The target is an antitoxin Xre/MbcA/ParS-like toxin-binding domain-containing protein from Mycobacteriaceae, possibly one domain of it: MSTHRVEYLASIFTRAQLARWIGVSPSQTSRWASGVERPGPAAAPALIDLEHVYSRARLVWGEEAARIWLESANAFLGGGRPLDVLLTDGPARVLEALDAEMWGGAA

The starting binder was this nanobody: QVQLVESGGGLVQPGGSLRLSCAASRSISSFLIMGWYRQAPGKERESVASHDSSGYAYYADSVKGRFTISRDNAKNTVYLQMNSLKPEDTAVYYCTTIDSRNGSASWGQGTQVTVSS

Backbone model:
Amino acid sequence: MSTHRVEYLASIFTRAQLARWIGVSPSQTSRWASGVERPGPAAAPALIDLEHVYSRARLVWGEEAARIWLESANAFLGGGRPLDVLLTDGPARVLEALDAEMWGGAA
Amino acid sequence: QVQLVESGGGLVQPGGSLRLSCAASRSISSFLIMGWYRQAPGKERESVASHDSSGYAYYADSVKGRFTISRDNAKNTVYLQMNSLKPEDTAVYYCTTIDSRNGSASWGQGTQVTVSS
């Protein structure tokens, strides 16, 4: 259910940050989280991808480190944040960056 | 386990500058990420700048061109140089890191920055 996904992600990344990331207003994000409105065709896949990548990262480092990693500069991604690269390139490259961190080869 | 201590905050007029420091209890060369977040009263904490172990930096759009993150490995310290400060920059600034050895996150206690006339 897309309502539960948005509510879950907003509890991790905050509603304001999630809105800025997707490029919508915080009120739009609130309407999604409450179930008044569903995410559209552009937003829904991004939210699914974010939940997927986050779930993988938090199993490696836990909740807090996974969140910080997604929001921080990443050398494997050319200095881009995994959160931003996820929007432009999809989850595959971000998951490769996560794997690179786990193998200790990121530096 | 890792202790982070922020300093350098204070009251400054618009257009002024401050340099924040984040001293770590052990070598910062072992951290995947060192970053700065901020939280204004009644607002959610947001990422401001980050620096990975290879020297790549990210800046939030609201601070890009005005803030610079840097490291001094010899002093185990990360800096945030904040220029052209605006009232909107008023917040508690927090240092954070991800330890490359165990992947755990750490946060400092925060330092207050106030920009007002």

Numbering runs sequentially along each chain, without an antibody scheme. The site covered the target's Trp61, the helix from Glu64 to Glu71 and the loop from Ser72 to Arg81, with Thr14 and Glu101 nearby. The nanobody met it with all three CDRs and part of its framework. All structures and effects here are model predictions that have not been verified experimentally.

Each round edited the template, meaning the best design so far, and was compared with it.

## Round 1

Asp52 to Gly, Gly103 to Arg and Ala105 to Glu were predicted to be strongly deleterious. The model could not place the variant reliably. Binder Ala105 had rested against target Glu64 and Ala65, so a glutamate there may have been repelled, though no edit was isolated.

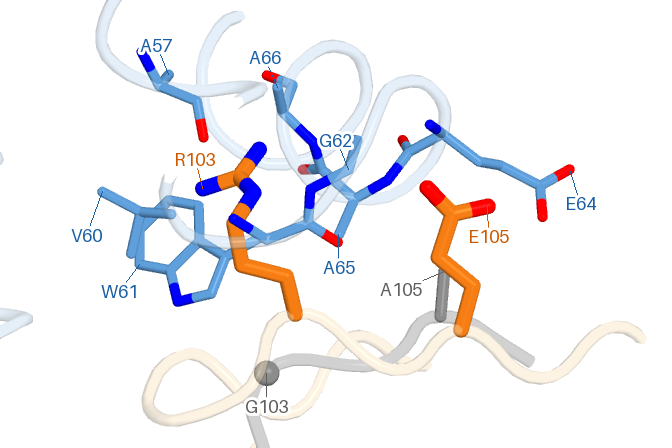
Gly103 to Arg and Ala105 to Glu, overlaid on the template pose near target Trp61, Glu64 and Ala65, with old side chains gray, new ones orange and target residues blue. The close-ups each come from a single predicted structure, whose polar contacts are dashed; a bond that most other predictions lack is treated as absent in the text.

## Round 2

Ile33 to Leu, Asp52 to Pro and Ser104 to Glu were predicted to strengthen binding, and the variant became the template. In CDR2, Pro52 traded aspartate's hydrogen bond to the target's Ala75 backbone for packing along Ala73, Asn74 and Ala75. A compact, rigid ring may suit that loop, although binder Tyr56 lost its packing. Leu33 kept the contact with target Ser72, while Glu104 made no lasting contact.

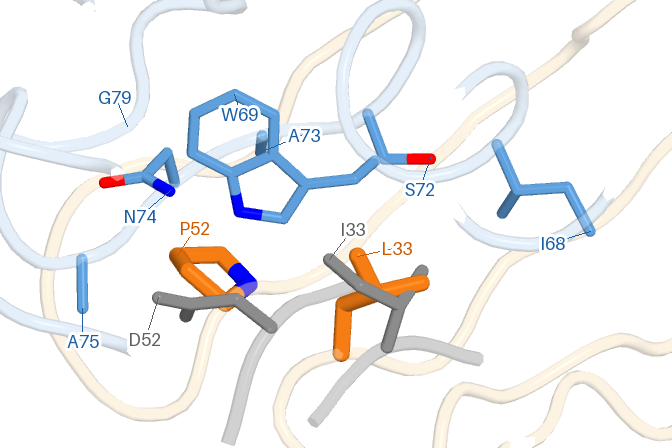
Asp52 to Pro and Ile33 to Leu beside target Ser72 through Ala75.

## Round 3

With Leu33 to Ile and Tyr58 to Arg, predicted binding was much weaker. No dependable pose emerged. Isoleucine had been tolerated at the start, which cast suspicion on the loss of Tyr58, whose ring had lain against target Ala73 and Arg81.

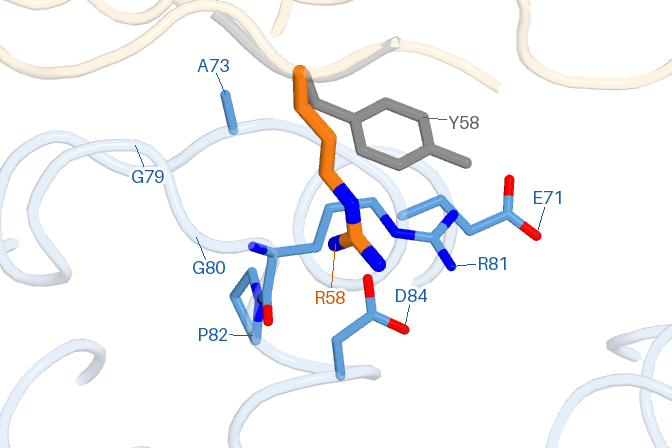
Tyr58 to Arg, overlaid on the template pose near target Ala73 and Arg81.

## Round 4

Leu33 to Asn and Ala57 to Leu were expected to reduce affinity sharply. The binder's position became uncertain. Asparagine put a polar amide where leucine had packed on target Ser72, and Leu57 added bulk where alanine had only grazed target Ala73. Either could have been responsible.

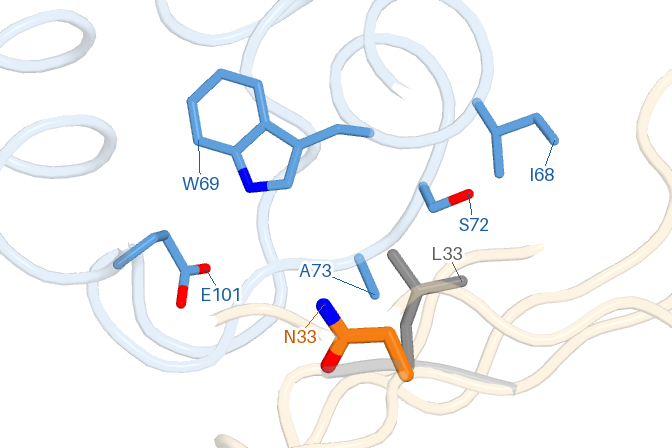
Leu33 to Asn, overlaid on the template pose near target Trp69 and Ser72.

## Round 5

For Ser54 to Glu, Tyr58 to Arg and Ser100 to Arg, the predicted effect was strongly negative. Again there was no reliable pose. Both serines had been marginal to the interface, so removing Tyr58, as in round 3, was the likeliest cause.

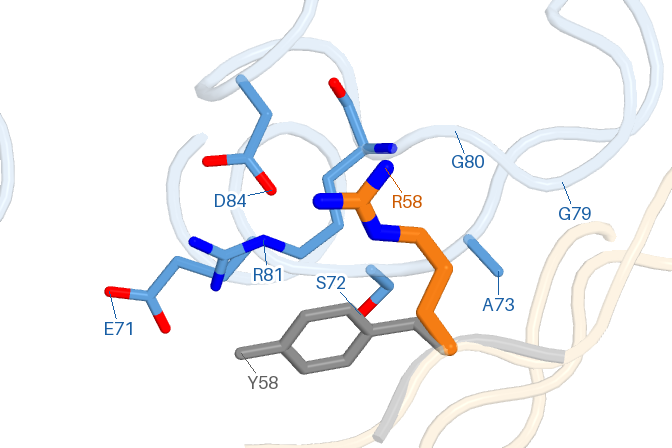
Tyr58 to Arg, overlaid on the template pose near target Ala73, Arg81 and Asp84.

## Round 6

Ser100 to Arg and Gly103 to Ser were predicted to be beneficial, and both were carried forward. Where serine had only brushed target Gly105, the long, cationic Arg100 formed a salt bridge with target Glu101, hydrogen-bonded to its backbone and packed on target Gly104. Ser103 made a backbone hydrogen bond with target Gly62. Binder Ile98 and Asp99 also engaged target Trp61, though Ile98 left Ile68.

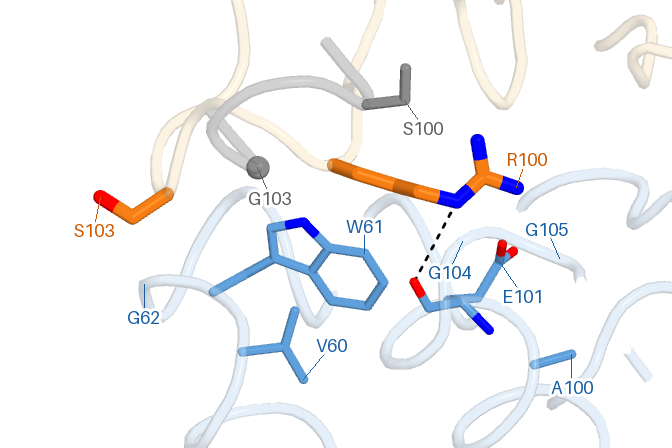
Ser100 to Arg and Gly103 to Ser with target Trp61, Gly62 and Glu101.

## Round 7

Leu32 to Ile, Ser50 to Phe and Arg100 to Pro were predicted to weaken binding greatly. The complex could not be modelled with confidence. Proline could not keep the salt bridge, and phenylalanine lacked the hydroxyl that Ser50 had offered the target's Ala73 backbone. Ile32 also reshaped a side chain that had touched target Trp61 and Glu101.

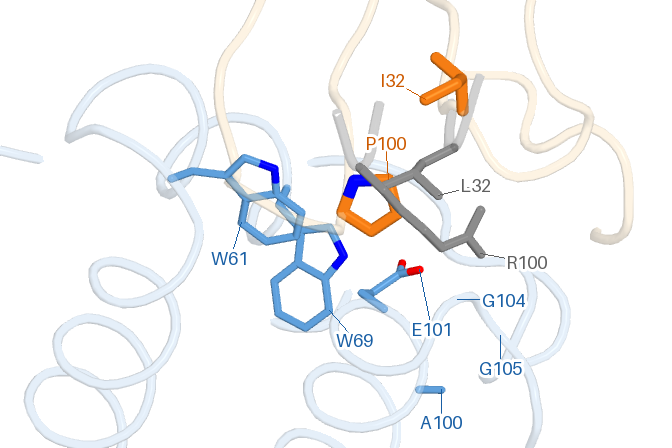
Arg100 to Pro and Leu32 to Ile, overlaid on the template pose near target Trp61 and Glu101.

## Round 8

The predicted effect of Ser50 to Arg and Asp99 to Val was strongly negative. No clear binding mode remained. Binder Asp99 had bonded to target Trp61 through its backbone, which valine could in principle retain, so losing serine's close fit at target Ser72 and Ala73 seemed the more plausible cause.

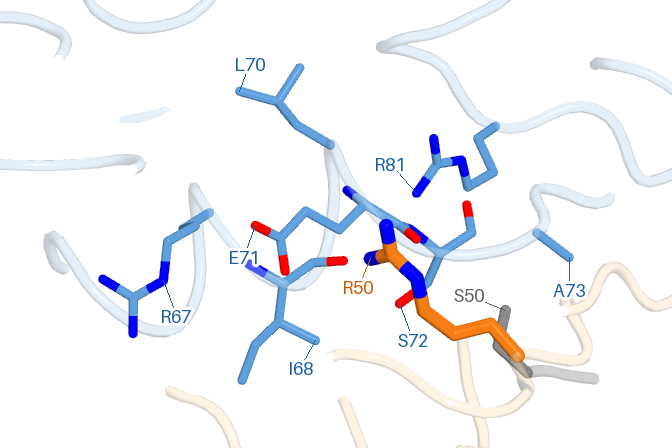
Ser50 to Arg, overlaid on the template pose near target Glu71, Ser72 and Ala73.

## Round 9

Predicted binding was far weaker after Tyr58 to Gln and Glu104 to Trp. The pose was unresolved. In this template Tyr58 both packed on and hydrogen-bonded to target Arg81, and glutamine offered polarity without the ring. Tryptophan's bulk near target Ala65 may also have mattered.

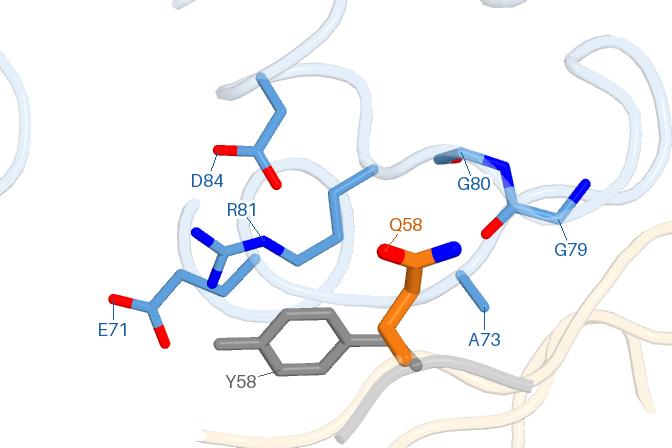
Tyr58 to Gln, overlaid on the template pose near target Ala73 and Arg81.

## Round 10

Leu33 to Ile and Ser103 to Gly were expected to reduce affinity. Ile33 still packed on target Ser72, but Gly103 lost the bond to target Gly62. Binder Asp99 and Ile98 let go of target Trp61, and Tyr56 lost a backbone bond to target Gly78. Packing gained at target Ile68 and Glu64 apparently did not compensate.

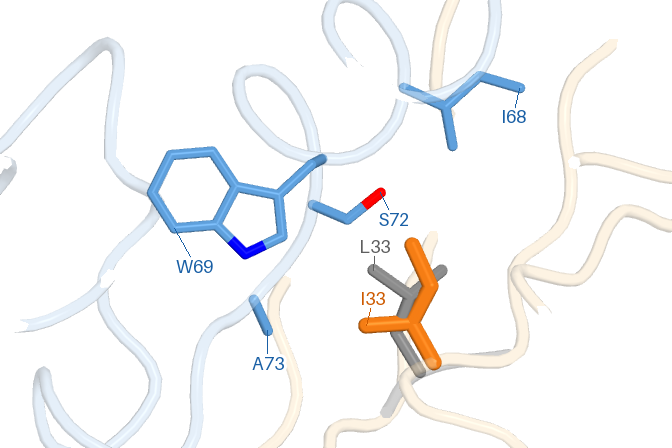
Leu33 to Ile beside target Trp69 and Ser72.

## Round 11

Tyr58 to Phe and Arg100 to Glu were predicted to be highly deleterious. The model found no convincing pose. Phenylalanine kept the ring but lacked the hydroxyl for bonding to target Arg81, while Glu100 put a negative charge opposite target Glu101. Their shares of the loss could not be separated.

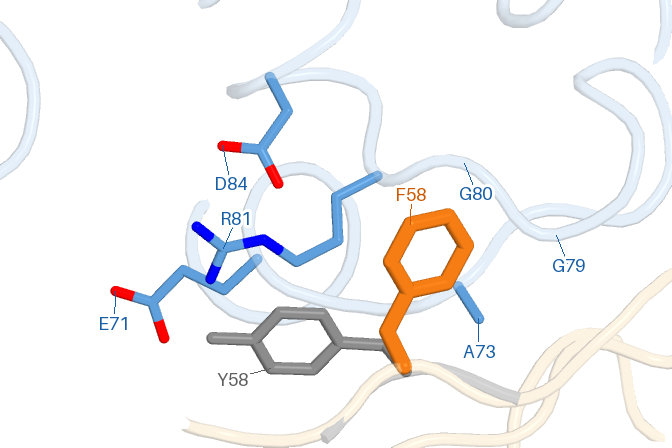
Tyr58 to Phe, overlaid on the template pose near target Ala73 and Arg81.

## Round 12

Leu32 to Pro and Ser103 to Gly were expected to enhance affinity, giving a new template. This time Gly103 kept the backbone bond to target Gly62, so serine was not required for it. Binder Ile98 regained target Ile68 and Ala105 regained Glu64, while Asp99 and Arg100 each lost a hydrogen bond. Pro32 touched the target less than leucine had, so the contacts did not readily explain the gain. Proline may have stiffened CDR1.

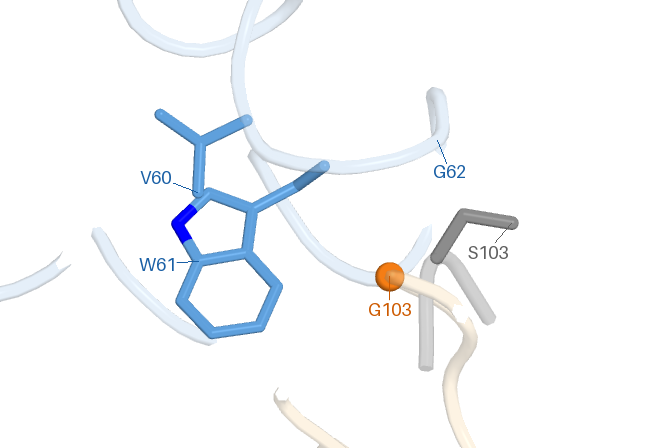
Ser103 to Gly beside target Val60, Trp61 and Gly62.

## Round 13

Ile98 to Met and Arg100 to Tyr were predicted to weaken binding substantially. The binder still docked, but Met98 reached only target Trp61, Ala65 and Trp69, missing Ile68, and binder Ala105 slipped off Ala65. Tyr100 packed on and hydrogen-bonded to target Glu101 but could not form a salt bridge. Both branched packing and charge pairing may have mattered.

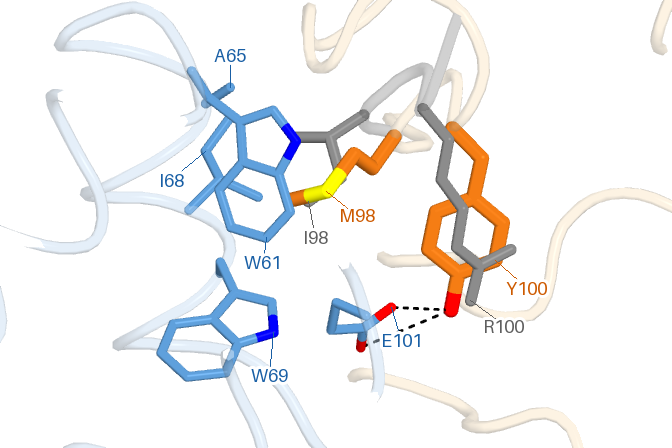
Ile98 to Met and Arg100 to Tyr with target Trp61, Ile68, Trp69 and Glu101.

## Round 14

With Pro32 to Val and Tyr56 to Ile, the predicted effect was negative. Val32, like proline, made only glancing contact. Ile56 lost the backbone bond to target Gly78, and binder Tyr58 lost its bond to target Arg81, suggesting that CDR2 sat less snugly on the loop.

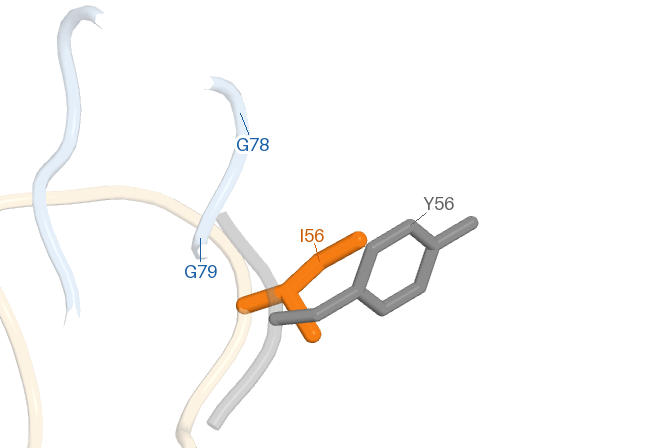
Tyr56 to Ile beside target Gly78 and Gly79.

## Round 15

Ser50 to Ala, Ser54 to Tyr and Arg100 to Lys were expected to reduce affinity severely. No trustworthy pose was obtained. Alanine was small but could not replace serine's bond to target Ala73. Lysine kept the charge facing target Glu101 but lacked arginine's flat guanidinium group, and Tyr54 added bulk near target Ala75. Any of these could have contributed.

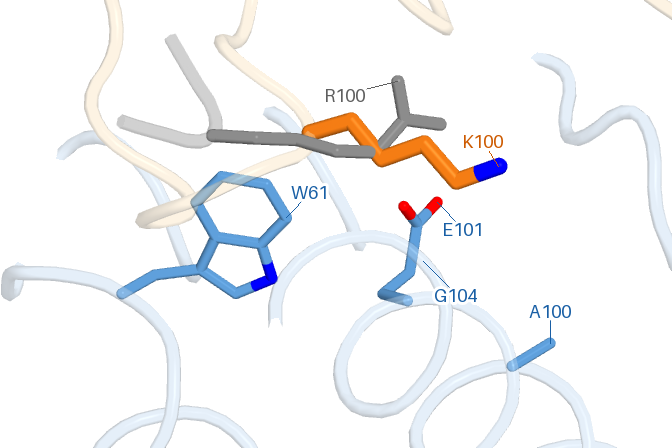
Arg100 to Lys, overlaid on the template pose near target Trp61 and Glu101.

## Round 16

Leu33 to Tyr, Ser50 to Leu and Ala105 to Val left predicted binding much weaker. The binder again had no settled placement. All three enlarged side chains already touching the target, at Ser72, Glu64 or Ala65, so crowding was plausible. The Ser50 hydroxyl was also gone.

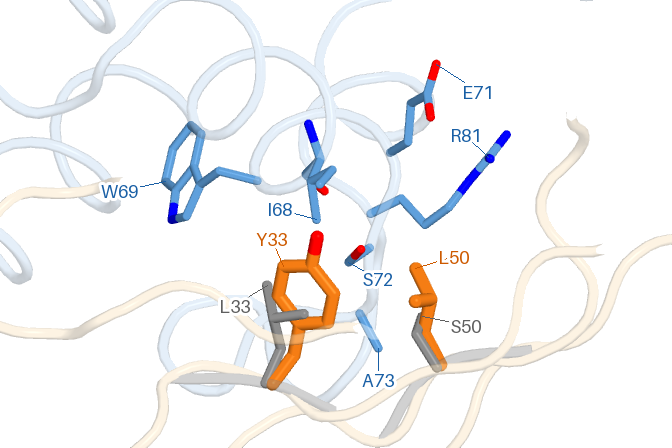
Leu33 to Tyr and Ser50 to Leu, overlaid on the template pose near target Ser72 and Ala73.

## What the target wants

The round 12 design was best overall, with a confidently modelled interface and far stronger predicted binding than the start: QVQLVESGGGLVQPGGSLRLSCAASRSISSFPLMGWYRQAPGKERESVASHPSSGYAYYADSVKGRFTISRDNAKNTVYLQMNSLKPEDTAVYYCTTIDRRNGEASWGQGTQVTVSS

It carried Leu32 to Pro, Ile33 to Leu, Asp52 to Pro, Ser100 to Arg and Ser104 to Glu.

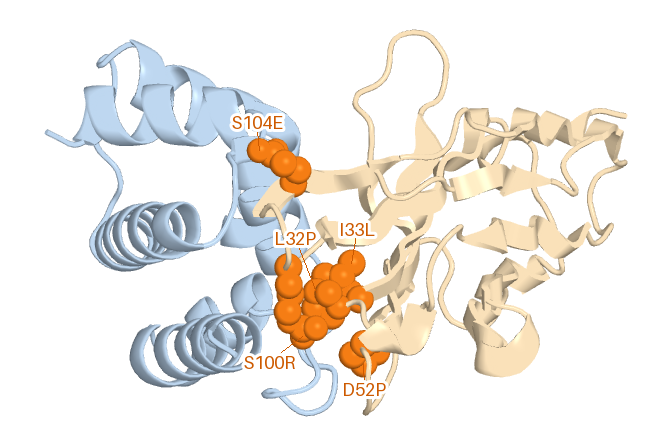
The final complex, with the target pale blue, the binder pale orange and side chains that differ from the start as orange spheres.

Edits always came in groups, so single-position preferences remain inferences. Along the target's Ser72 to Arg81 loop, the predictions favored leucine at binder position 33, a small hydroxyl at 50, proline at 52 and tyrosines at 56 and 58. Every variant replacing Ser50 or Tyr58 lost a reliable pose.

In CDR3, they favored a branched hydrophobe, Ile98, against target Trp61, Ala65, Ile68 and Trp69, and Arg100 paired with target Glu101. Small residues at binder 103 and 105 suited the approach to target Gly62, Glu64 and Ala65. Framework Glu44, Tyr37 and Trp107 hydrogen-bonded to target Thr14, Glu71 and Glu64, respectively, but were never varied.

The predictions argued against extra bulk facing target Ser72, acidic side chains opposite target Glu64 or Glu101, and giving up the polar contacts of binder Ser50, Tyr58 and Arg100.